Client: The target is a polyketide cyclase, and the site mixes greasy side chains and exposed backbone with charged residues. How does a small binder cover the nonpolar parts without leaving polar groups short of partners?

The target sequence: MGHIQQSIQIAAPVDRVTEIATDPHHWSSWWVNLSEAKNVEGDGGAGTVVKHSYLMAGVPFPVTTKVVESTQTGSGGKHVRIEFDGPLKGWQTWDYEPENNGTKVSVEIEYNVPGAAIGKFADRVLVERLQERAREQTLDNLKLMAESGTV

The starting minibinder, 68 residues long: QTEKELSLAFFRQLTDEDLDELERMANDFLENYEEDDFDDEEVREVYRYFKATYELRLEWLPEYRRNQ

Co-folded model of the target and the binder:
Amino acid sequence: MGHIQQSIQIAAPVDRVTEIATDPHHWSSWWVNLSEAKNVEGDGGAGTVVKHSYLMAGVPFPVTTKVVESTQTGSGGKHVRIEFDGPLKGWQTWDYEPENNGTKVSVEIEYNVPGAAIGKFADRVLVERLQERAREQTLDNLKLMAESGTV
Amino acid sequence: QTEKELSLAFFRQLTDEDLDELERMANDFLENYEEDDFDDEEVREVYRYFKATYELRLEWLPEYRRNQ
Repeated sequence: MGHIQQSIQIAAPVDRVTEIATDPHHWSSWWVNLSEAKNVEGDGGAGTVVKHSYLMAGVPFPVTTKVVESTQTGSGGKHVRIEFDGPLKGWQTWDYEPENNGTKVSVEIEYNVPGAAIGKFADRVLVERLQERAREQTLDNLKLMAESGTV
Repeated sequence: QTEKELSLAFFRQLTDEDLDELERMANDFLENYEEDDFDDEEVREVYRYFKATYELRLEWLPEYRRNQ
């Protein structure tokens, strides 16, 4: 399983970006294919648990997301690790660091789909293209929200 | 949101070529796989989500394409 790594530069302070990005009630507003939360336990910090759905290649799956780490970095940034469980399992890390009078956001992602279902029940090329577009739009949405001053 | 509205929202993210491929792979899936083909319960669960979804997408795709 290879790592997906992606980054974006946002012209907004780290505190502004992380205020939006770590509030689970805002996730569906910018995180493409992620549903409104059905249940939120916690405030977005470590130990937070969210029940919702994720649309993987057009197929909605129930997902339980847990924030397992949410820590300030030495440079004034933030490191967040989430794990998700259900028919889809995996993790992501989100790193927010001050850079160029704004914030560099870096994301690392792994997914696990049982029994190679993606290659069996769906065209792998189409799935990869759809998920890449979704990731790009997700980061662009976060950028637009953070830079606009509205949330 | 209704299941129809979810299908239409999903289609709006796709090119015509993507819609053609979606239609082709959904039909192929429904024609070639049954739940009882799989012994692993985790795979069966994923199968059920794909089946329910592909049936809905095929139900609403013709209407979406007519309105484009």

Consultant: At the outset, the binder's third helix lies against the target's Val59, Phe61, Pro114 and Phe121, while its second helix reaches the target's Leu126, Arg129 and Arg133. Every structure and outcome here is computed, and nothing comes from binding measurements. Each candidate is compared with the working design, meaning the best one so far, and all substitutions are in the binder.

Client: True or false: Y54V is predicted to cost the binder some of its binding.

Consultant: True, and the predicted loss is large. The binder's Tyr54, in the third helix, hydrogen-bonds to the backbone of the target's Phe121. Valine has neither the reach nor the hydroxyl, and finds no lasting contact. New polar contacts appear elsewhere, but apparently cannot make up for the tyrosine.

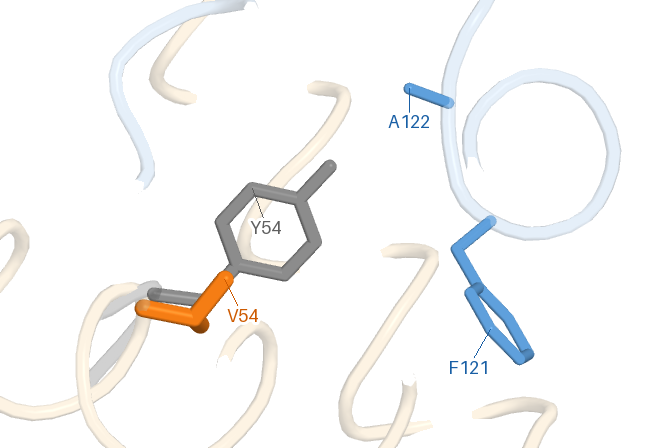
Y54V beside the target's Phe121 and Ala122, with the old side chain gray, the new one orange and target residues blue. Throughout, dashed lines are the polar contacts of just the one model drawn; the text goes by what most predictions agree on, which may be fewer bonds.

Client: Give a verdict on V43S: tighter, looser, or the same?

Consultant: Much looser, as modelled. The binder's Val43, also in the third helix, rests against the target's Pro114, whereas serine only grazes the target's Ala116. The binder's nearby Val46 also loses the target's Phe61. A small polar group is probably a poor partner for proline's nonpolar ring.

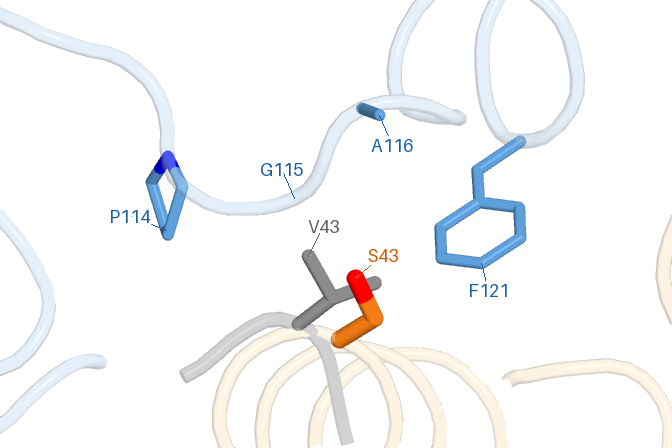
V43S with the target's Pro114, Gly115, Ala116 and Phe121.

Client: Is V43L an upgrade over the working design?

Consultant: No, it's a predicted downgrade. Leucine keeps the position hydrophobic, but meets the target's Ala117 and Phe121 in place of Pro114. That suggests shape matters here as well as greasiness. The starting sequence remains the working design.

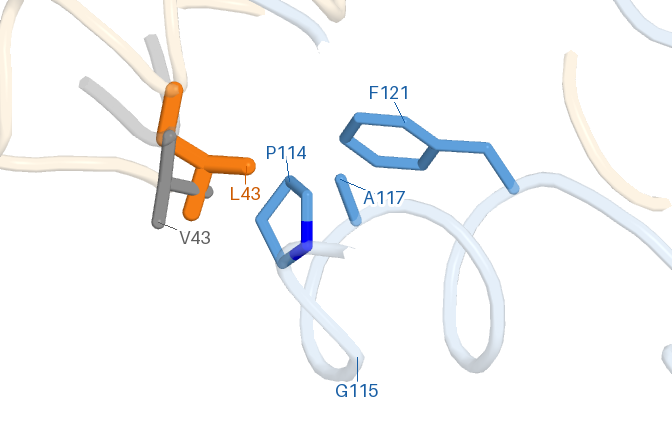
V43L near the target's Pro114, Ala117 and Phe121.

Client: Sort R57M into one of three bins: stronger binder, weaker binder, or no change.

Consultant: Stronger binder, by prediction. The binder's Arg57, in the third helix, hydrogen-bonds to the backbone of the target's Gly58, and methionine instead lies against that glycine. Other contacts shift, with the binder's Val43 gaining the target's Gly115 and the binder's Phe50 gaining the target's Ala117. An uncharged chain may be cheaper to remove from water here than arginine. R57M joins the working design.

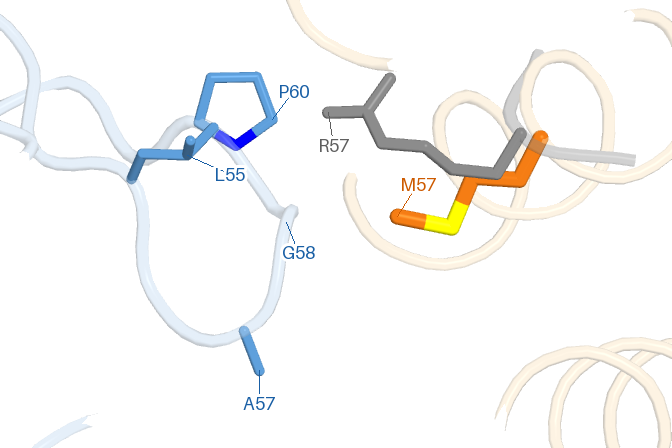
R57M alongside the target's Leu55, Ala57, Gly58 and Pro60.

Client: How does the E59K candidate stack up against the working design?

Consultant: Roughly level in predicted binding. Neither the binder's Glu59, in the third helix, nor the lysine replacing it keeps up any contact with the target, which probably explains why reversing the charge matters so little. Glutamate stays.

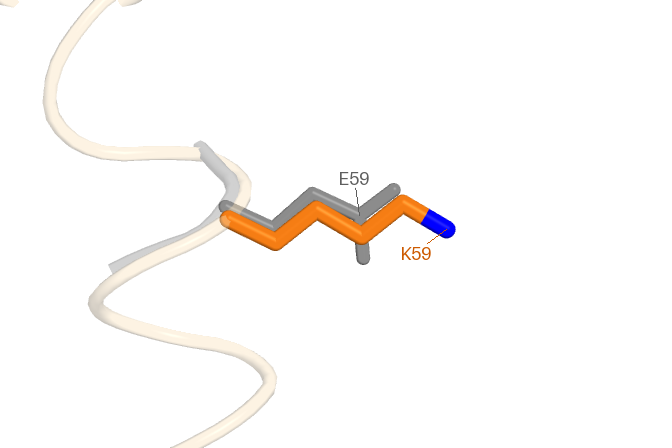
E59K, with no target residue close enough to be drawn.

Client: True or false: F50V would give up some binding.

Consultant: True, predicted binding is lost. From the third helix, the binder's Phe50 touches the target's Val59, Phe61, Ala117, Phe121 and Ala122. Valine retains only Phe121. The broad ring seems to span a hydrophobic patch that valine cannot cover.

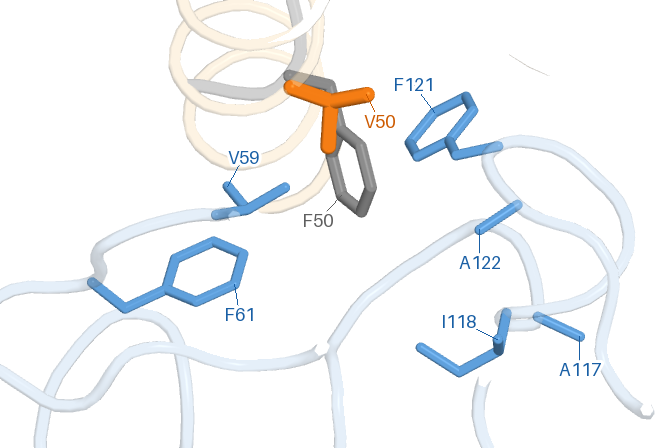
F50V among the target's Val59, Phe61, Ala117, Phe121 and Ala122.

Client: What's the verdict on Y47P: tighter, looser, or the same?

Consultant: Looser, in the prediction. The binder's Tyr47 sits against the target's Phe121, and proline still touches it. However, the binder's Glu42 and Val43 lose the target's Pro114 and Gly115, respectively. Proline lacks the backbone hydrogen that helical bonding needs, so it may distort the third helix as well as remove aromatic surface.

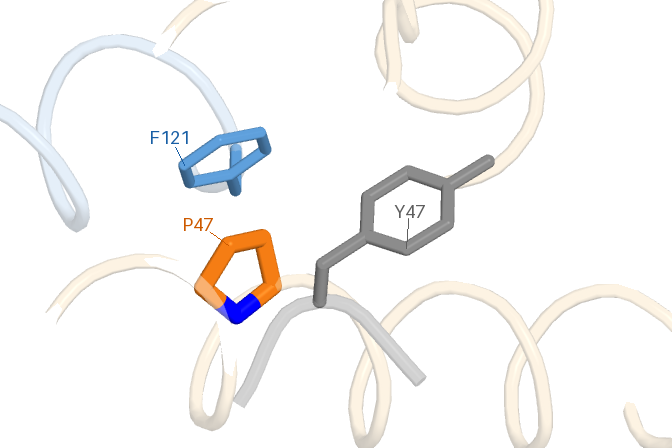
Y47P next to the target's Phe121.

Client: Would L14I be an upgrade?

Consultant: No, it's a sideways move in computed binding. The binder's Leu14, in the loop between the first and second helices, leans on the target's Leu130, and isoleucine does likewise. A hydrophobic side chain of equal size appears to serve as well, despite some reshuffling elsewhere. Leucine is kept.

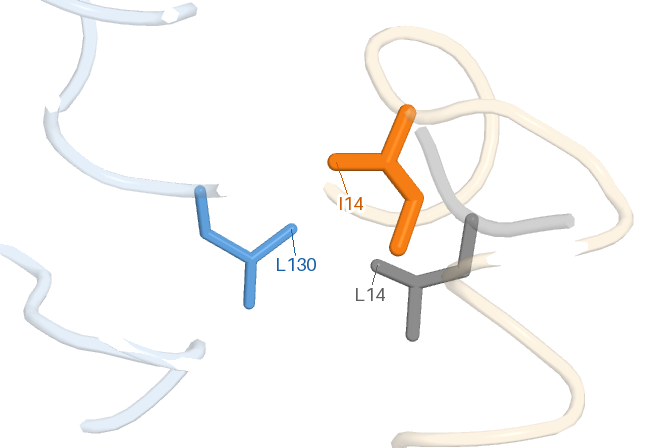
L14I beside the target's Leu130.

Client: Which bin takes V43E: stronger, weaker, or no change?

Consultant: Weaker, as predicted. In the working design, the binder's Val43 touches the target's Gly115, and so does glutamate, so the contacts alone don't explain the drop. One possibility is the cost of partly burying a charge with no partner.

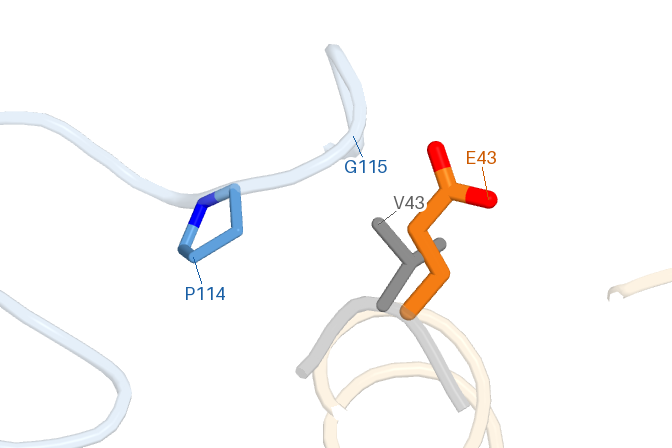
V43E with the target's Pro114 and Gly115.

Client: How does D18Q compare with the working design?

Consultant: It falls behind on predicted binding. The binder's Asp18, in the second helix, forms salt bridges with the target's Arg129 and Arg133 and touches its Leu126. Neutral glutamine keeps the leucine contact but loses the bridges, which points to negative charge as the useful feature opposite these arginines.

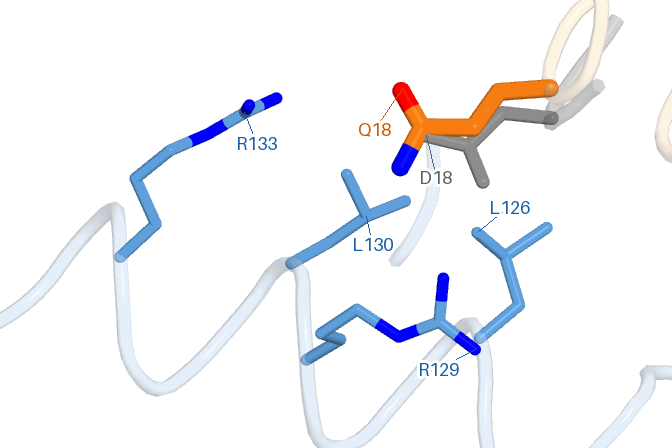
D18Q facing the target's Leu126, Arg129 and Arg133.

Client: True or false: L14W would cost some binding.

Consultant: True, with a large computed loss. Tryptophan still meets the target's Leu130, as leucine does, but the binder's Phe10 loses its own contact with that residue, and the third helix loses contacts with the target's Val113 and Gly115. Since isoleucine is tolerated, the likely trouble is bulk that changes how the binder sits.

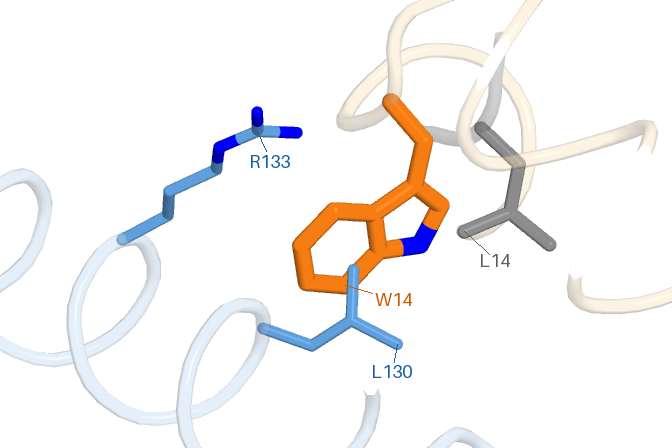
L14W near the target's Leu130 and Arg133.

Client: Your verdict on Q13E: tighter, looser, or the same?

Consultant: Far looser, as modelled. The binder's Gln13, at the end of the first helix, hydrogen-bonds through its backbone to the target's Arg133. With glutamate, only a glancing contact remains. Because the bond belongs to the backbone, the effect is probably indirect, and the contacts don't fully account for its size.

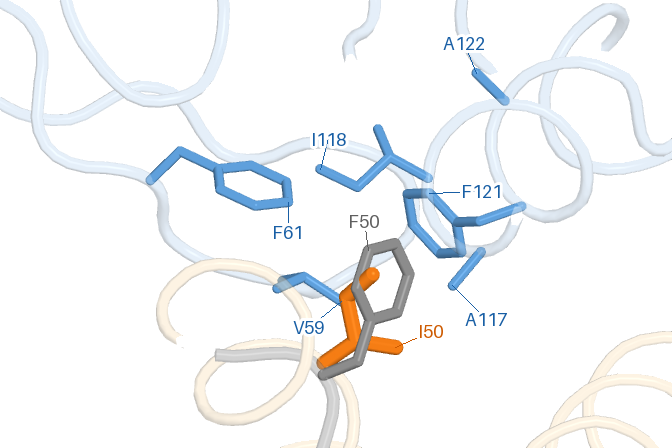
Q13E with the target's Asn33.

Client: Is V43M an upgrade on the working design?

Consultant: No, the prediction is a downgrade. Methionine keeps valine's contact with the target's Gly115 and extends to its Ala117, Lys120 and Phe121. Meanwhile, the binder's Phe50 loses the target's Ala117 and Ala122. The longer chain may gain its contacts at a neighbour's expense, so touching more of the target need not help.

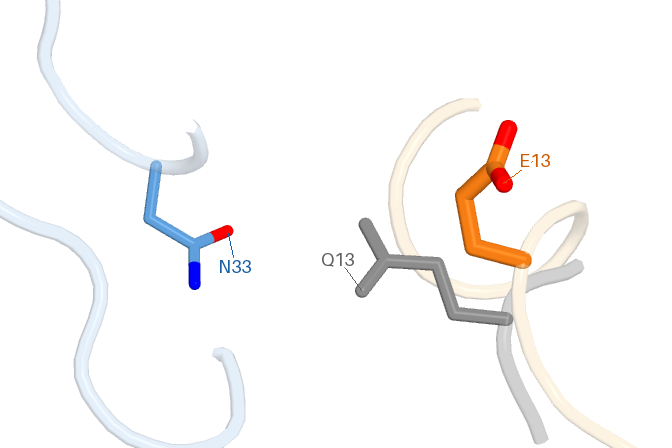
V43M among the target's Gly115, Ala117, Lys120 and Phe121.

Client: Where does F50I go: stronger, weaker, or no change?

Consultant: It's expected to be a weaker binder. Isoleucine keeps the target's Phe61 and Phe121 but misses its Val59, Ala117 and Ala122, and contacts along the binder's second helix rearrange. As with valine, a branched aliphatic group seems unable to replace the flat ring.

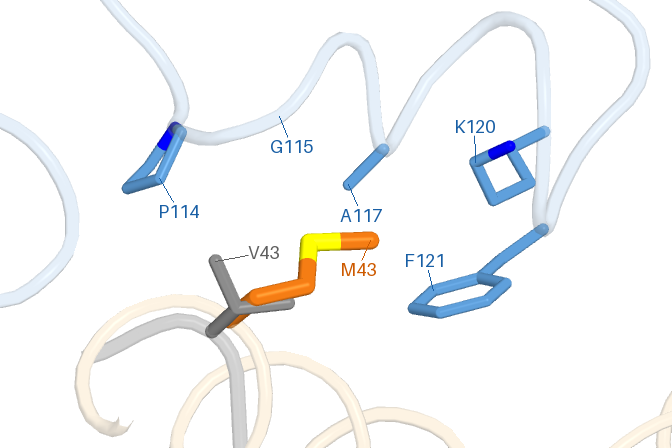
F50I with the target's Val59, Phe61, Ala117, Phe121 and Ala122.

Client: How does D18E stack up against the working design?

Consultant: Ahead of it in predicted binding. Glutamate keeps the salt bridge to the target's Arg133, while giving up aspartate's contacts with the target's Arg129 and Leu126. Far away in the first helix, the binder's Glu3 gains a salt bridge to the target's Lys38, a hydrogen bond to its Ser53 and contact with its Pro60. The binder's Leu14 and Met57 lose the target's Leu130 and Gly58, respectively. The same charge on a longer arm may let the binder settle differently. D18E is carried forward alongside R57M.

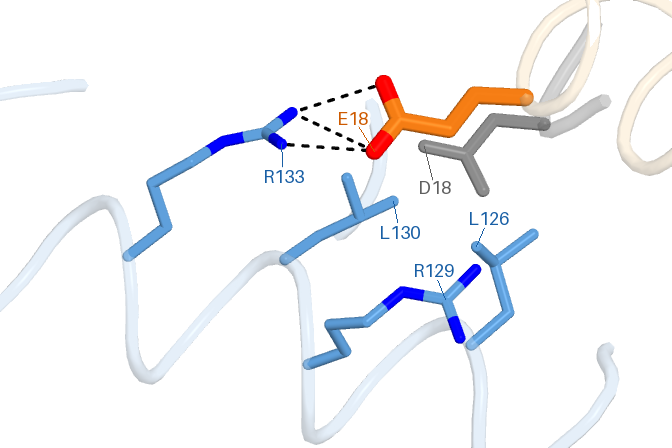
D18E facing the target's Leu126, Arg129 and Arg133.

Client: True or false: F50L would sacrifice some binding.

Consultant: True, and the modelled drop is large. Leucine keeps the target's Val59 and Phe121 but loses the ring's contact with the target's Phe61. The new contacts of the binder's Glu3 disappear too, though others form elsewhere. Together with valine and isoleucine, this suggests the patch prefers an aromatic ring's size and shape.

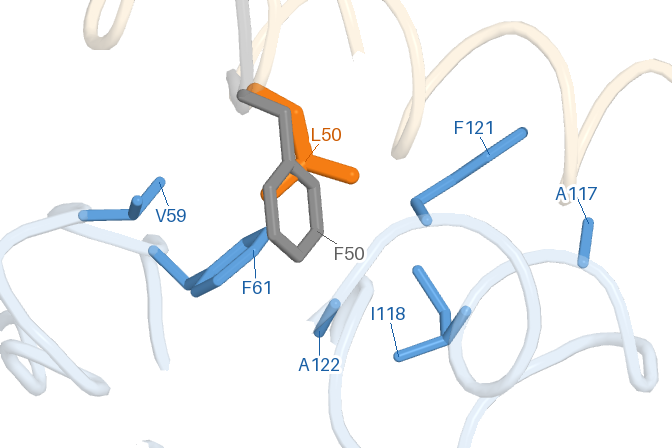
F50L beside the target's Val59, Phe61 and Phe121.

Client: Does F29L count as an upgrade?

Consultant: No, it's predicted to be a sideways move. The binder's Phe29, in the second helix, touches the target's Phe121, and leucine preserves that contact. Nonpolar bulk seems sufficient here, without a ring. The substitution is not adopted.

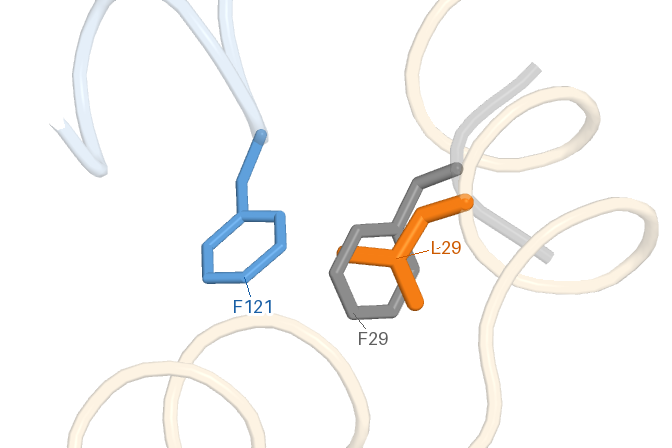
F29L next to the target's Phe121.

Client: Which design comes out best overall?

Consultant: The one carrying R57M+D18E. It is predicted to bind far better than the starting design, and its interface is modelled with confidence.

Its sequence: QTEKELSLAFFRQLTDEELDELERMANDFLENYEEDDFDDEEVREVYRYFKATYELMLEWLPEYRRNQ

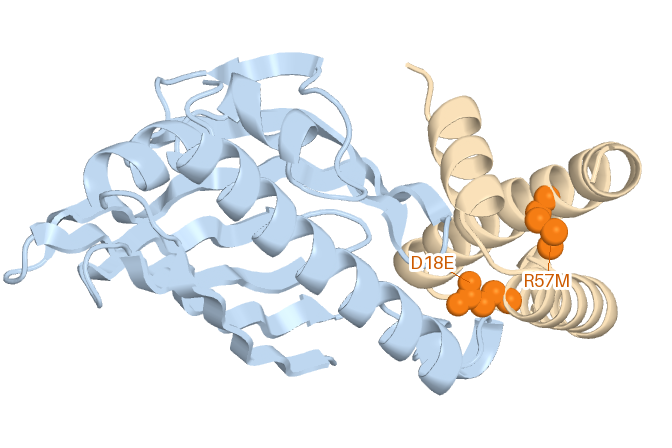
The whole R57M+D18E complex, with the target pale blue, the binder pale orange and the changed side chains as orange spheres.

Client: So what does this target want from a binder?

Consultant: The predictions favor a closely fitted hydrophobic face on the binder's third helix. That means an aromatic Phe50 across the target's Val59, Phe61 and Phe121, and a compact, nonpolar Val43 against the target's Pro114 and Gly115. They also favor keeping the binder's Tyr47 and Tyr54, the first touching the target's Phe121 and the second hydrogen-bonding to its backbone.

Around that face, they favor an acid at binder position 18 to meet the target's Arg133, preferably glutamate, and methionine over arginine at binder position 57, although its contact with the target's Gly58 doesn't persist. The binder has some freedom elsewhere: position 14 accepts leucine or isoleucine, 29 accepts phenylalanine or leucine, and 59 accepts either charge.

In the binder, they disfavor aliphatic replacements at 50, polar or longer chains at 43, valine at 54, proline at 47, tryptophan at 14, glutamate at 13 and removing the charge at 18.